Designing an antibody Fv against a Sporosarcina HTH gntR-type domain-containing protein

The target was an HTH gntR-type domain-containing protein from Sporosarcina, modelled with this sequence: MFIEIDMDSEVPIYIQLMNGLIEAIANGTLQTGNTLPSVRALASDLGINMHTVNKTYRELEKKGLVQIIPKSGTIVQQRTVDEAKLQQFTHLIRPMMAELLANGLTEEQVHQLSSDIMISIKEGDQ

The starting antibody Fv, numbered sequentially along each chain, was: VH: EVQLQESGAELVRPGTSVKMSCKAAGYTFTNKRLGWVKQRPGHGLEWIGDIRPGNGQTNYNEKFKGKATLTADTSSSTAYMQLSSLTSEDSALYYCARRRFTDGKLKAYWGQGTLVTVSA VL: DIVMTQSPASLSASVGETVTITCRASENIGYDLTWYQQKQGKSPQLLVYNARRLAEGVPSRFSGSGSGTQFSLKINSLQPEDFGSYYCQHDDLQGSTFGTGTKLEIK

A model of the two together, with the target as the first chain:
Amino acid sequence: MFIEIDMDSEVPIYIQLMNGLIEAIANGTLQTGNTLPSVRALASDLGINMHTVNKTYRELEKKGLVQIIPKSGTIVQQRTVDEAKLQQFTHLIRPMMAELLANGLTEEQVHQLSSDIMISIKEGDQ
Amino acid sequence: EVQLQESGAELVRPGTSVKMSCKAAGYTFTNKRLGWVKQRPGHGLEWIGDIRPGNGQTNYNEKFKGKATLTADTSSSTAYMQLSSLTSEDSALYYCARRRFTDGKLKAYWGQGTLVTVSA
Amino acid sequence: DIVMTQSPASLSASVGETVTITCRASENIGYDLTWYQQKQGKSPQLLVYNARRLAEGVPSRFSGSGSGTQFSLKINSLQPEDFGSYYCQHDDLQGSTFGTGTKLEIK
Repeated sequence: MFIEIDMDSEVPIYIQLMNGLIEAIANGTLQTGNTLPSVRALASDLGINMHTVNKTYRELEKKGLVQIIPKSGTIVQQRTVDEAKLQQFTHLIRPMMAELLANGLTEEQVHQLSSDIMISIKEGDQ
Repeated sequence: EVQLQESGAELVRPGTSVKMSCKAAGYTFTNKRLGWVKQRPGHGLEWIGDIRPGNGQTNYNEKFKGKATLTADTSSSTAYMQLSSLTSEDSALYYCARRRFTDGKLKAYWGQGTLVTVSA
Repeated sequence: DIVMTQSPASLSASVGETVTITCRASENIGYDLTWYQQKQGKSPQLLVYNARRLAEGVPSRFSGSGSGTQFSLKINSLQPEDFGSYYCQHDDLQGSTFGTGTKLEIK
């Protein structure tokens, strides 16, 4: 698994790693039931602190994307989206959608942008 | 640049199996799904399935479950498809293919196709 | 399972004409629709992705449109090199489906 970390970015390393892993799950590189690398192995491969990787895995578990199982590792979860989760995503997305419209994008342009983003995630490199 | 080189034509008998290959170059083979597509003469394109070589995960068109088996050898950057219990319906051209999004553009890469002829 | 149905199955046209090929999805697929061109004896080549985006090197006489369940590929001012077969495709992370195909022949 290859994830690019920019040590010069203003974005914290654990967020960069988390976003890379989320995209790997979204595009099917990591599938339900797959085990993520151990915290030690991934930290060594990326040249980053084990605490950073551990924090990332805990955040992914909070999001319901993985389950940390003692002695068995961190496993990609089968995802379900109920009404509460959907409402949570709606709340996060609403300000960005409003900003797009405020900048003069039409509804059609917003839909096309969303589609372009989704294909870049599905077919892009991590 | 991505290149996909498929194995040569096969002439095989009904009831047997055939295994064809797709050798990949120009990208990180282990990280990317690679698809297989069937095209019979006079018929359109038919998706068979895909594989992610790094972890061996596969998706199959339900029609081809039990017919096609997808595997990969990461050390040689080569994907394989085995077709079992061959019939005349399996006579076709078989492609490997993938898509890649970089620099704001989607590109598609196809092998040249492997012709399989099932003949008594 | 998503079924992709193309219309017409075959089409005869003259150089210089404008033609339209349609693709219908059995359920809403948003903008996630790709068009391929296949000339006889060649591998398929990408024409349009995301319903409306031209692939690199594709002439501007090609255009894609539509969303949801109804999509079109339009070819303005048909050229001799445009004759061949056309396929739409929807690609889901768990599977893919090609349309039934449209053969475009010289009249």

Every structure here was predicted, and every outcome came from scoring a predicted interface rather than from a measurement.

Trial 1 made the edit H:Q57N in CDR-H2 (H: and L: mark the binder's heavy and light chains; target residues have no prefix), and gave a predicted gain. The glutamine had only rested against Q31. Asparagine kept that contact and added hydrogen bonds to N34 and the backbone of T29, probably because the shorter side chain placed its amide better. This design became the running best.

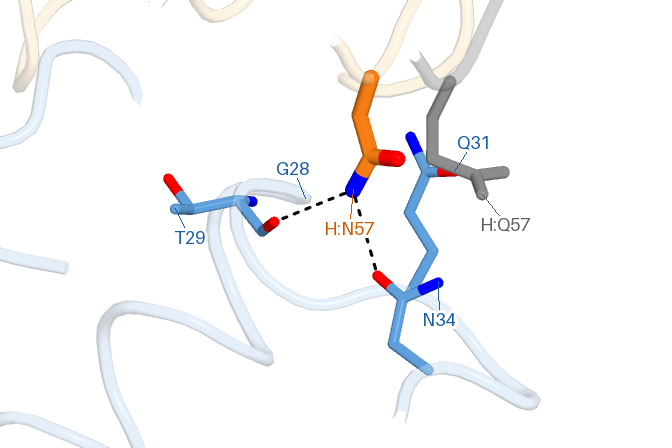
H:Q57N is shown with G28, T29, Q31 and N34, with the old side chain gray, the new one orange and target residues blue. Throughout, dashed lines are the polar contacts of just the one model drawn; the text goes by what most predictions agree on, which may be fewer bonds.

Trial 2 combined H:R52T in CDR-H2 with L:D91E in CDR-L3 and was inferior by the score. The arginine had hydrogen-bonded to the backbone of N27 and G28 and lain against G28 and T29, whereas threonine only grazed T29. L:D91 had made a backbone hydrogen bond to K122, but glutamate found no lasting partner. The salt bridge from H:R33 to E123 also disappeared. Either edit could have caused the loss, and neither was kept.

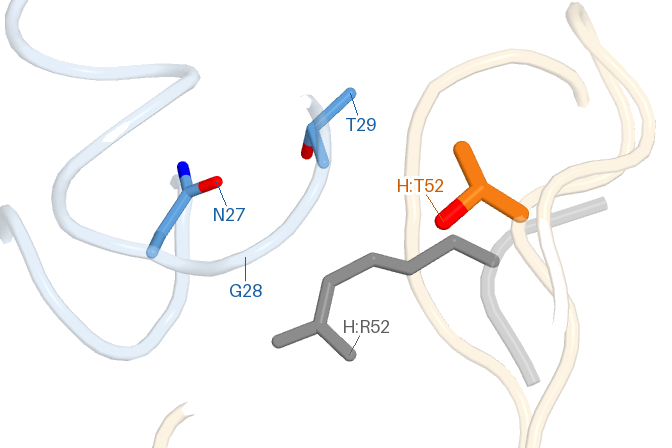
H:R52T is shown with target residues N27, G28 and T29.

Trial 3, H:L106M in CDR-H3, left the score about level with the running best. Leucine had packed against I119, while the more flexible methionine lay against E123, and L:Y49 took up contact with I119. The exchange seemed roughly even, and leucine stayed.

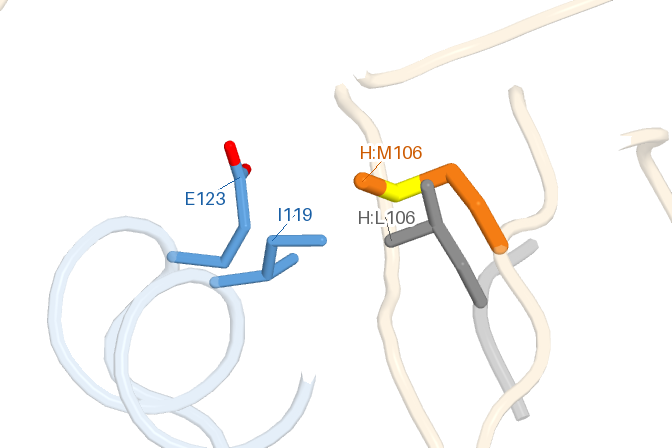
H:L106M is shown with target residues I119 and E123.

Trial 4 paired H:R33H in CDR-H1 with H:R52Q, and the predicted loss was large. The variant could not be placed reliably on the target, so its contacts were unknown. The arginines had supplied a salt bridge to E123 and hydrogen bonds to the backbone of N27 and G28. Shorter, largely uncharged side chains probably could not do that work, although the share of each edit was unclear. Both were discarded.

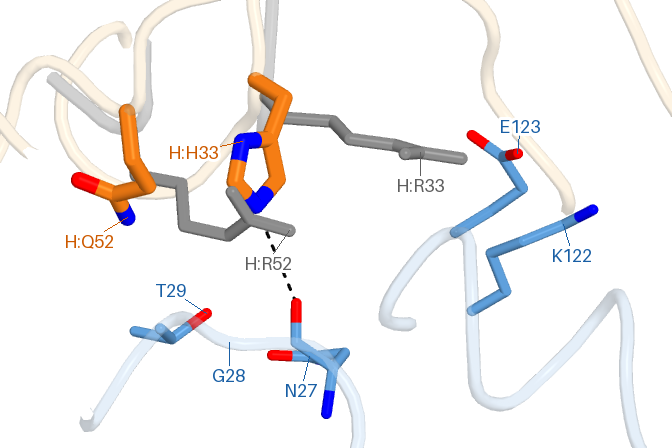
H:R33H and H:R52Q are shown with target residues N27, G28, T29, K122 and E123.

Trial 5 introduced H:F101Y in CDR-H3, with no clear change in the score. Both rings packed against I119 and S120. Tyrosine touched E123 in place of D116, and its backbone hydrogen bond went to E123 instead of D125. Nearby, H:R100 replaced H:K32 in a salt bridge with D125. Either aromatic ring appeared to suit the site, and phenylalanine was retained.

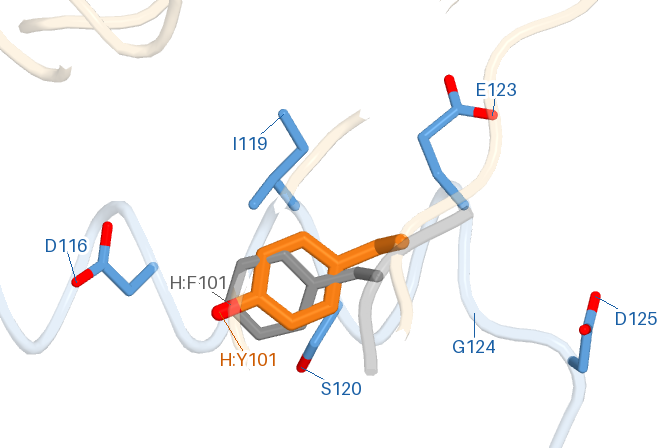
H:F101Y is shown with target residues D116, I119, S120, E123 and D125.

Trial 6, H:R33P, was predicted to destabilize the complex greatly and was dropped. No dependable arrangement of the partners emerged. Proline could not replace the arginine's salt bridge to E123, and its constrained backbone may also have distorted the loop, so the result could not be assigned to charge alone.

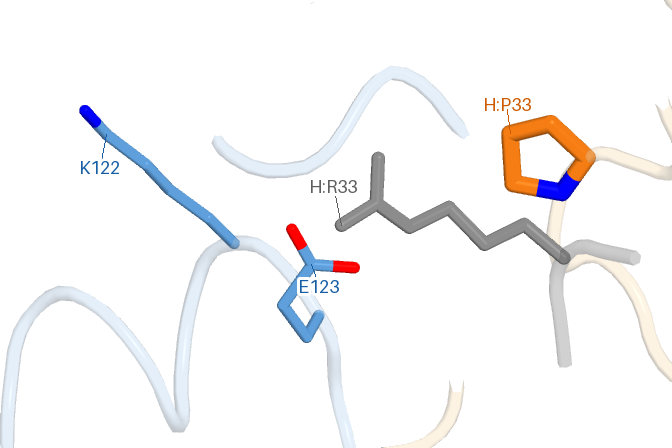
H:R33P is shown with target residues K122 and E123.

Trial 7 made the single edit H:R52N and produced a predicted loss. Like threonine earlier, asparagine merely brushed T29 and gave up the hydrogen bonds to N27 and G28. H:N57 also lost its bond to the T29 backbone. Polarity alone was apparently insufficient, and arginine's length was probably needed to reach the target loop. The arginine stayed.

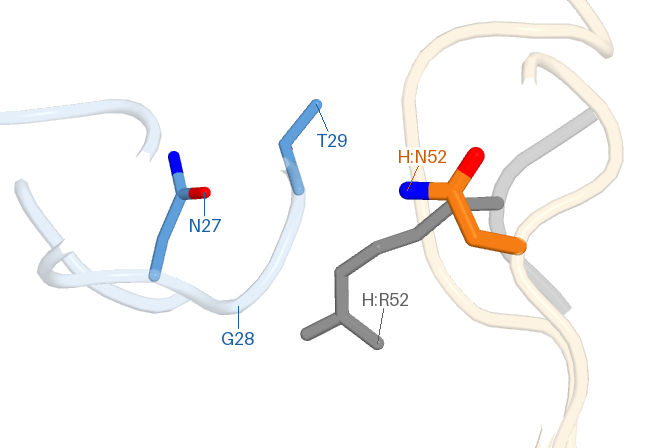
H:R52N is shown with target residues N27, G28 and T29.

Trial 8 reversed a charge in CDR-L2 with L:R52D and scored about the same as the running best. The arginine had formed a salt bridge with E108, while aspartate made no persistent contact. That bridge seemed to contribute little, as can happen when water competes for exposed charges. The edit was not carried forward.

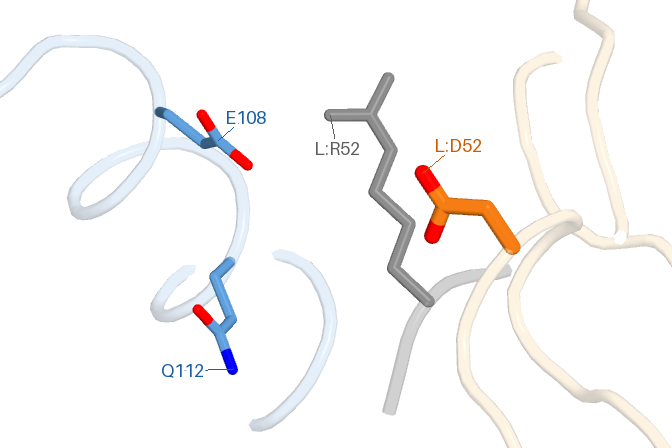
L:R52D is shown with target residues E108 and Q112.

Trial 9, L:Y31Q in CDR-L1, was essentially neutral by the score. Tyrosine had leaned on the target's H111, and glutamine had no regular partner. Together with the previous trial, this suggested that the stretch of helix around E108 and H111 carried little of the interface. The running best was unchanged.

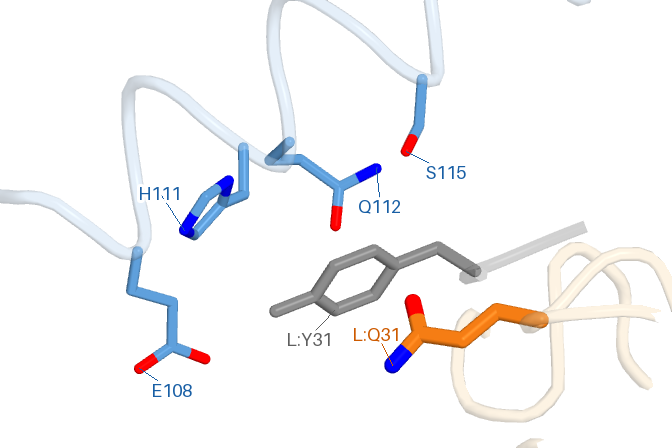
L:Y31Q is shown with target residues E108, H111, Q112 and S115.

Trial 10 joined H:G54W in CDR-H2 with the framework edit L:Y49R, for a large predicted gain. Glycine had made no sustained contact, whereas tryptophan laid its broad ring against the nonpolar M1 and P37. L:Y49 had hardly reached D116, but arginine formed a salt bridge with it. Added hydrophobic packing and charge pairing were both plausible causes, and the trial did not separate them. Both edits entered the running best.

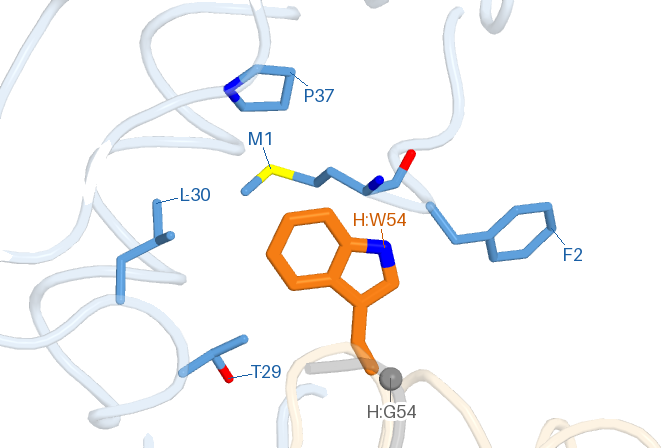
H:G54W is shown with target residues M1, F2, T29, L30 and P37.

Trial 11 introduced H:N55T in CDR-H2 and L:L93F in CDR-L3, which together were predicted to stabilize the complex. Threonine preserved the asparagine's hydrogen bond to the T29 backbone and also packed against that residue. Phenylalanine kept the leucine's contacts with A26, N27 and K122 and extended to the hydrophobic M118 and I121. Elsewhere, H:R33 gained packing and a backbone hydrogen bond with E123. A closer fit at either edited site may have helped, and both edits were carried forward.

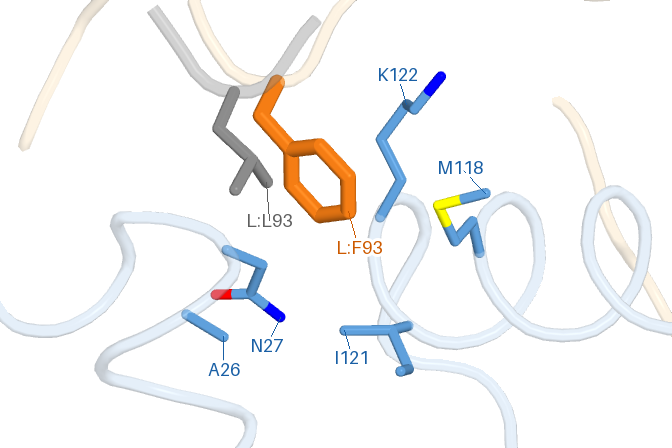
L:L93F is shown with target residues A26, N27, M118, I121 and K122.

In trial 12, H:R99G in CDR-H3 and L:R53K in CDR-L2 brought a predicted loss. H:R99 had packed against E123 and formed a salt bridge with it, while glycine only skimmed E123 and D125. L:R53 had touched Q112 and paired with D116, and lysine held neither contact despite its positive charge. Either missing bridge, or a looser loop with glycine, could have been responsible. Both arginines were retained.

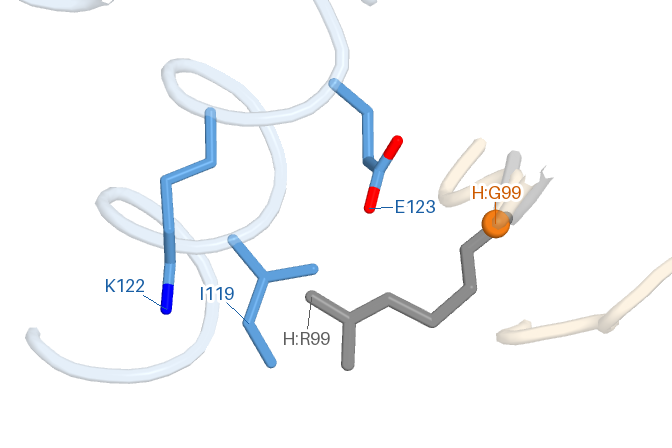
H:R99G is shown with target residues I119, K122 and E123.

Trial 13 combined the reversion H:N57Q with H:F101Y, and the score scarcely moved. Glutamine kept contact with Q31 but lost the hydrogen bonds to T29 and N34. Tyrosine gained a hydrogen bond to D116 but no longer packed against I119. New contacts from H:T30 to F2 and from H:K32 to E4 may have helped offset the losses, but the contacts did not settle why undoing the first edit cost so little. Neither edit was adopted.

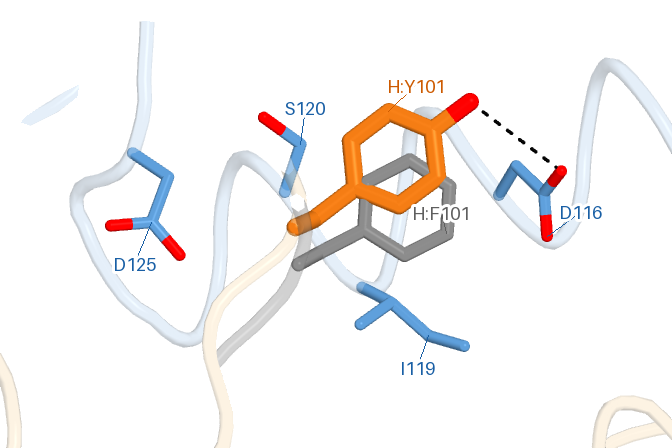
H:F101Y is shown with target residues D116, I119, S120 and D125.

Trial 14, with H:R52L and L:R49N, was inferior to the running best by the score. H:R52 had by then been hydrogen-bonding to the backbone of N27 and K122, which a leucine side chain could not do, and only the packing against T29 survived. L:N49 lost the salt bridge to D116 and made only glancing contact with it. The bridges from H:R33 to E123 and from L:D32 to K122 went too. Lost polar contacts at either site probably contributed, and the pair was set aside.

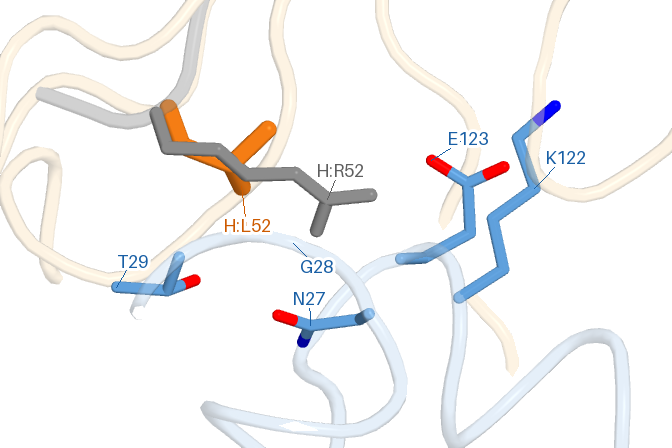
H:R52L is shown with target residues N27, G28, T29, K122 and E123.

Trial 15 made the edits H:R33D and H:T55L, and a large predicted loss followed. Aspartate kept none of the arginine's contacts with E123, plausibly because it was too short and carried the same charge as the glutamate. Leucine, lacking threonine's hydroxyl, gave up the hydrogen bond to T29 and lay against N34 instead. Earlier trials pointed toward H:R33D, though a cost from H:T55L could not be excluded. Neither was kept.

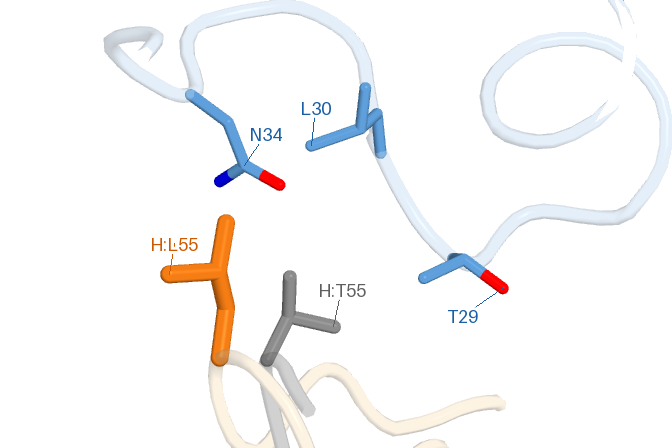
H:T55L is shown with target residues T29, L30 and N34.

Trial 16 paired H:R33D with H:F101K and was far inferior by the score. The prediction gave no trustworthy complex from which to read new contacts. The edits removed both a positive partner for E123 and the ring that had covered D116, I119 and S120, and either removal may have mattered. The running best stood.

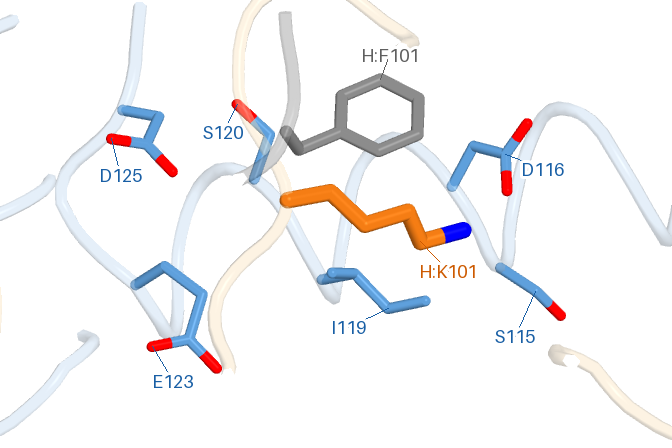
H:F101K is shown with the variant laid onto the earlier design's pose, beside target residues S115, D116, I119, S120, E123 and D125.

The best design overall came from trial 11 and carried H:G54W, H:N55T, H:Q57N, L:Y49R and L:L93F. It was far superior to the start by the score, and its interface was predicted with confidence.

Its sequence was: VH: EVQLQESGAELVRPGTSVKMSCKAAGYTFTNKRLGWVKQRPGHGLEWIGDIRPWTGNTNYNEKFKGKATLTADTSSSTAYMQLSSLTSEDSALYYCARRRFTDGKLKAYWGQGTLVTVSA VL: DIVMTQSPASLSASVGETVTITCRASENIGYDLTWYQQKQGKSPQLLVRNARRLAEGVPSRFSGSGSGTQFSLKINSLQPEDFGSYYCQHDDFQGSTFGTGTKLEIK

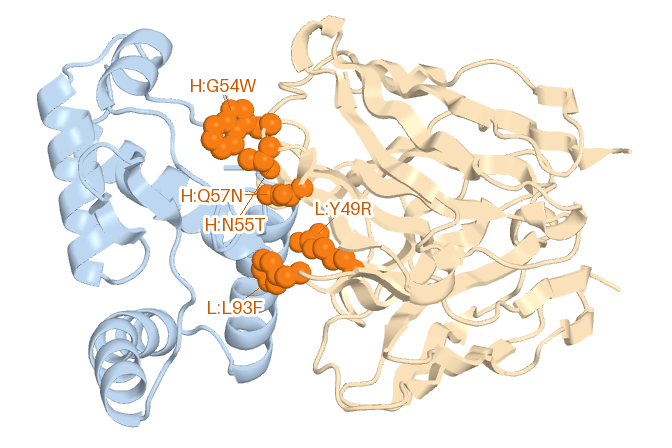
The whole final complex is shown with the target pale blue, the binder pale orange and the side chains that differ from the start as orange spheres.

Against this target, the predictions favored arginines facing the acidic residues of the C-terminal helix: H:R33 and H:R99 at E123, and L:R49 and L:R53 at D116. They also favored the long reach of H:R52 to the target backbone around N27. Every variant lacking H:R33 showed a large predicted loss, and every variant lacking H:R52 was inferior, while the evidence for the other three came only from paired edits.

Around these charges, the predictions favored aromatic side chains on nonpolar patches. In the final design, H:W54 lay against F2, L30 and P37, and L:F93 reached M118 and I121, although each had arrived with a second edit. Either H:F101 or H:Y101 served near I119 and S120. Along the loop from T29 to N34, the preferred design used short hydrogen-bonding side chains, H:T55 and H:N57.

The edits L:Y31Q, L:R52D and H:L106M were tolerated, so a modelled contact did not always mark an essential residue. The predictions disfavored designs with histidine, proline or aspartate in place of H:R33, with shorter neutral residues in place of H:R52, or with the arginine bridges to D116 and E123 removed.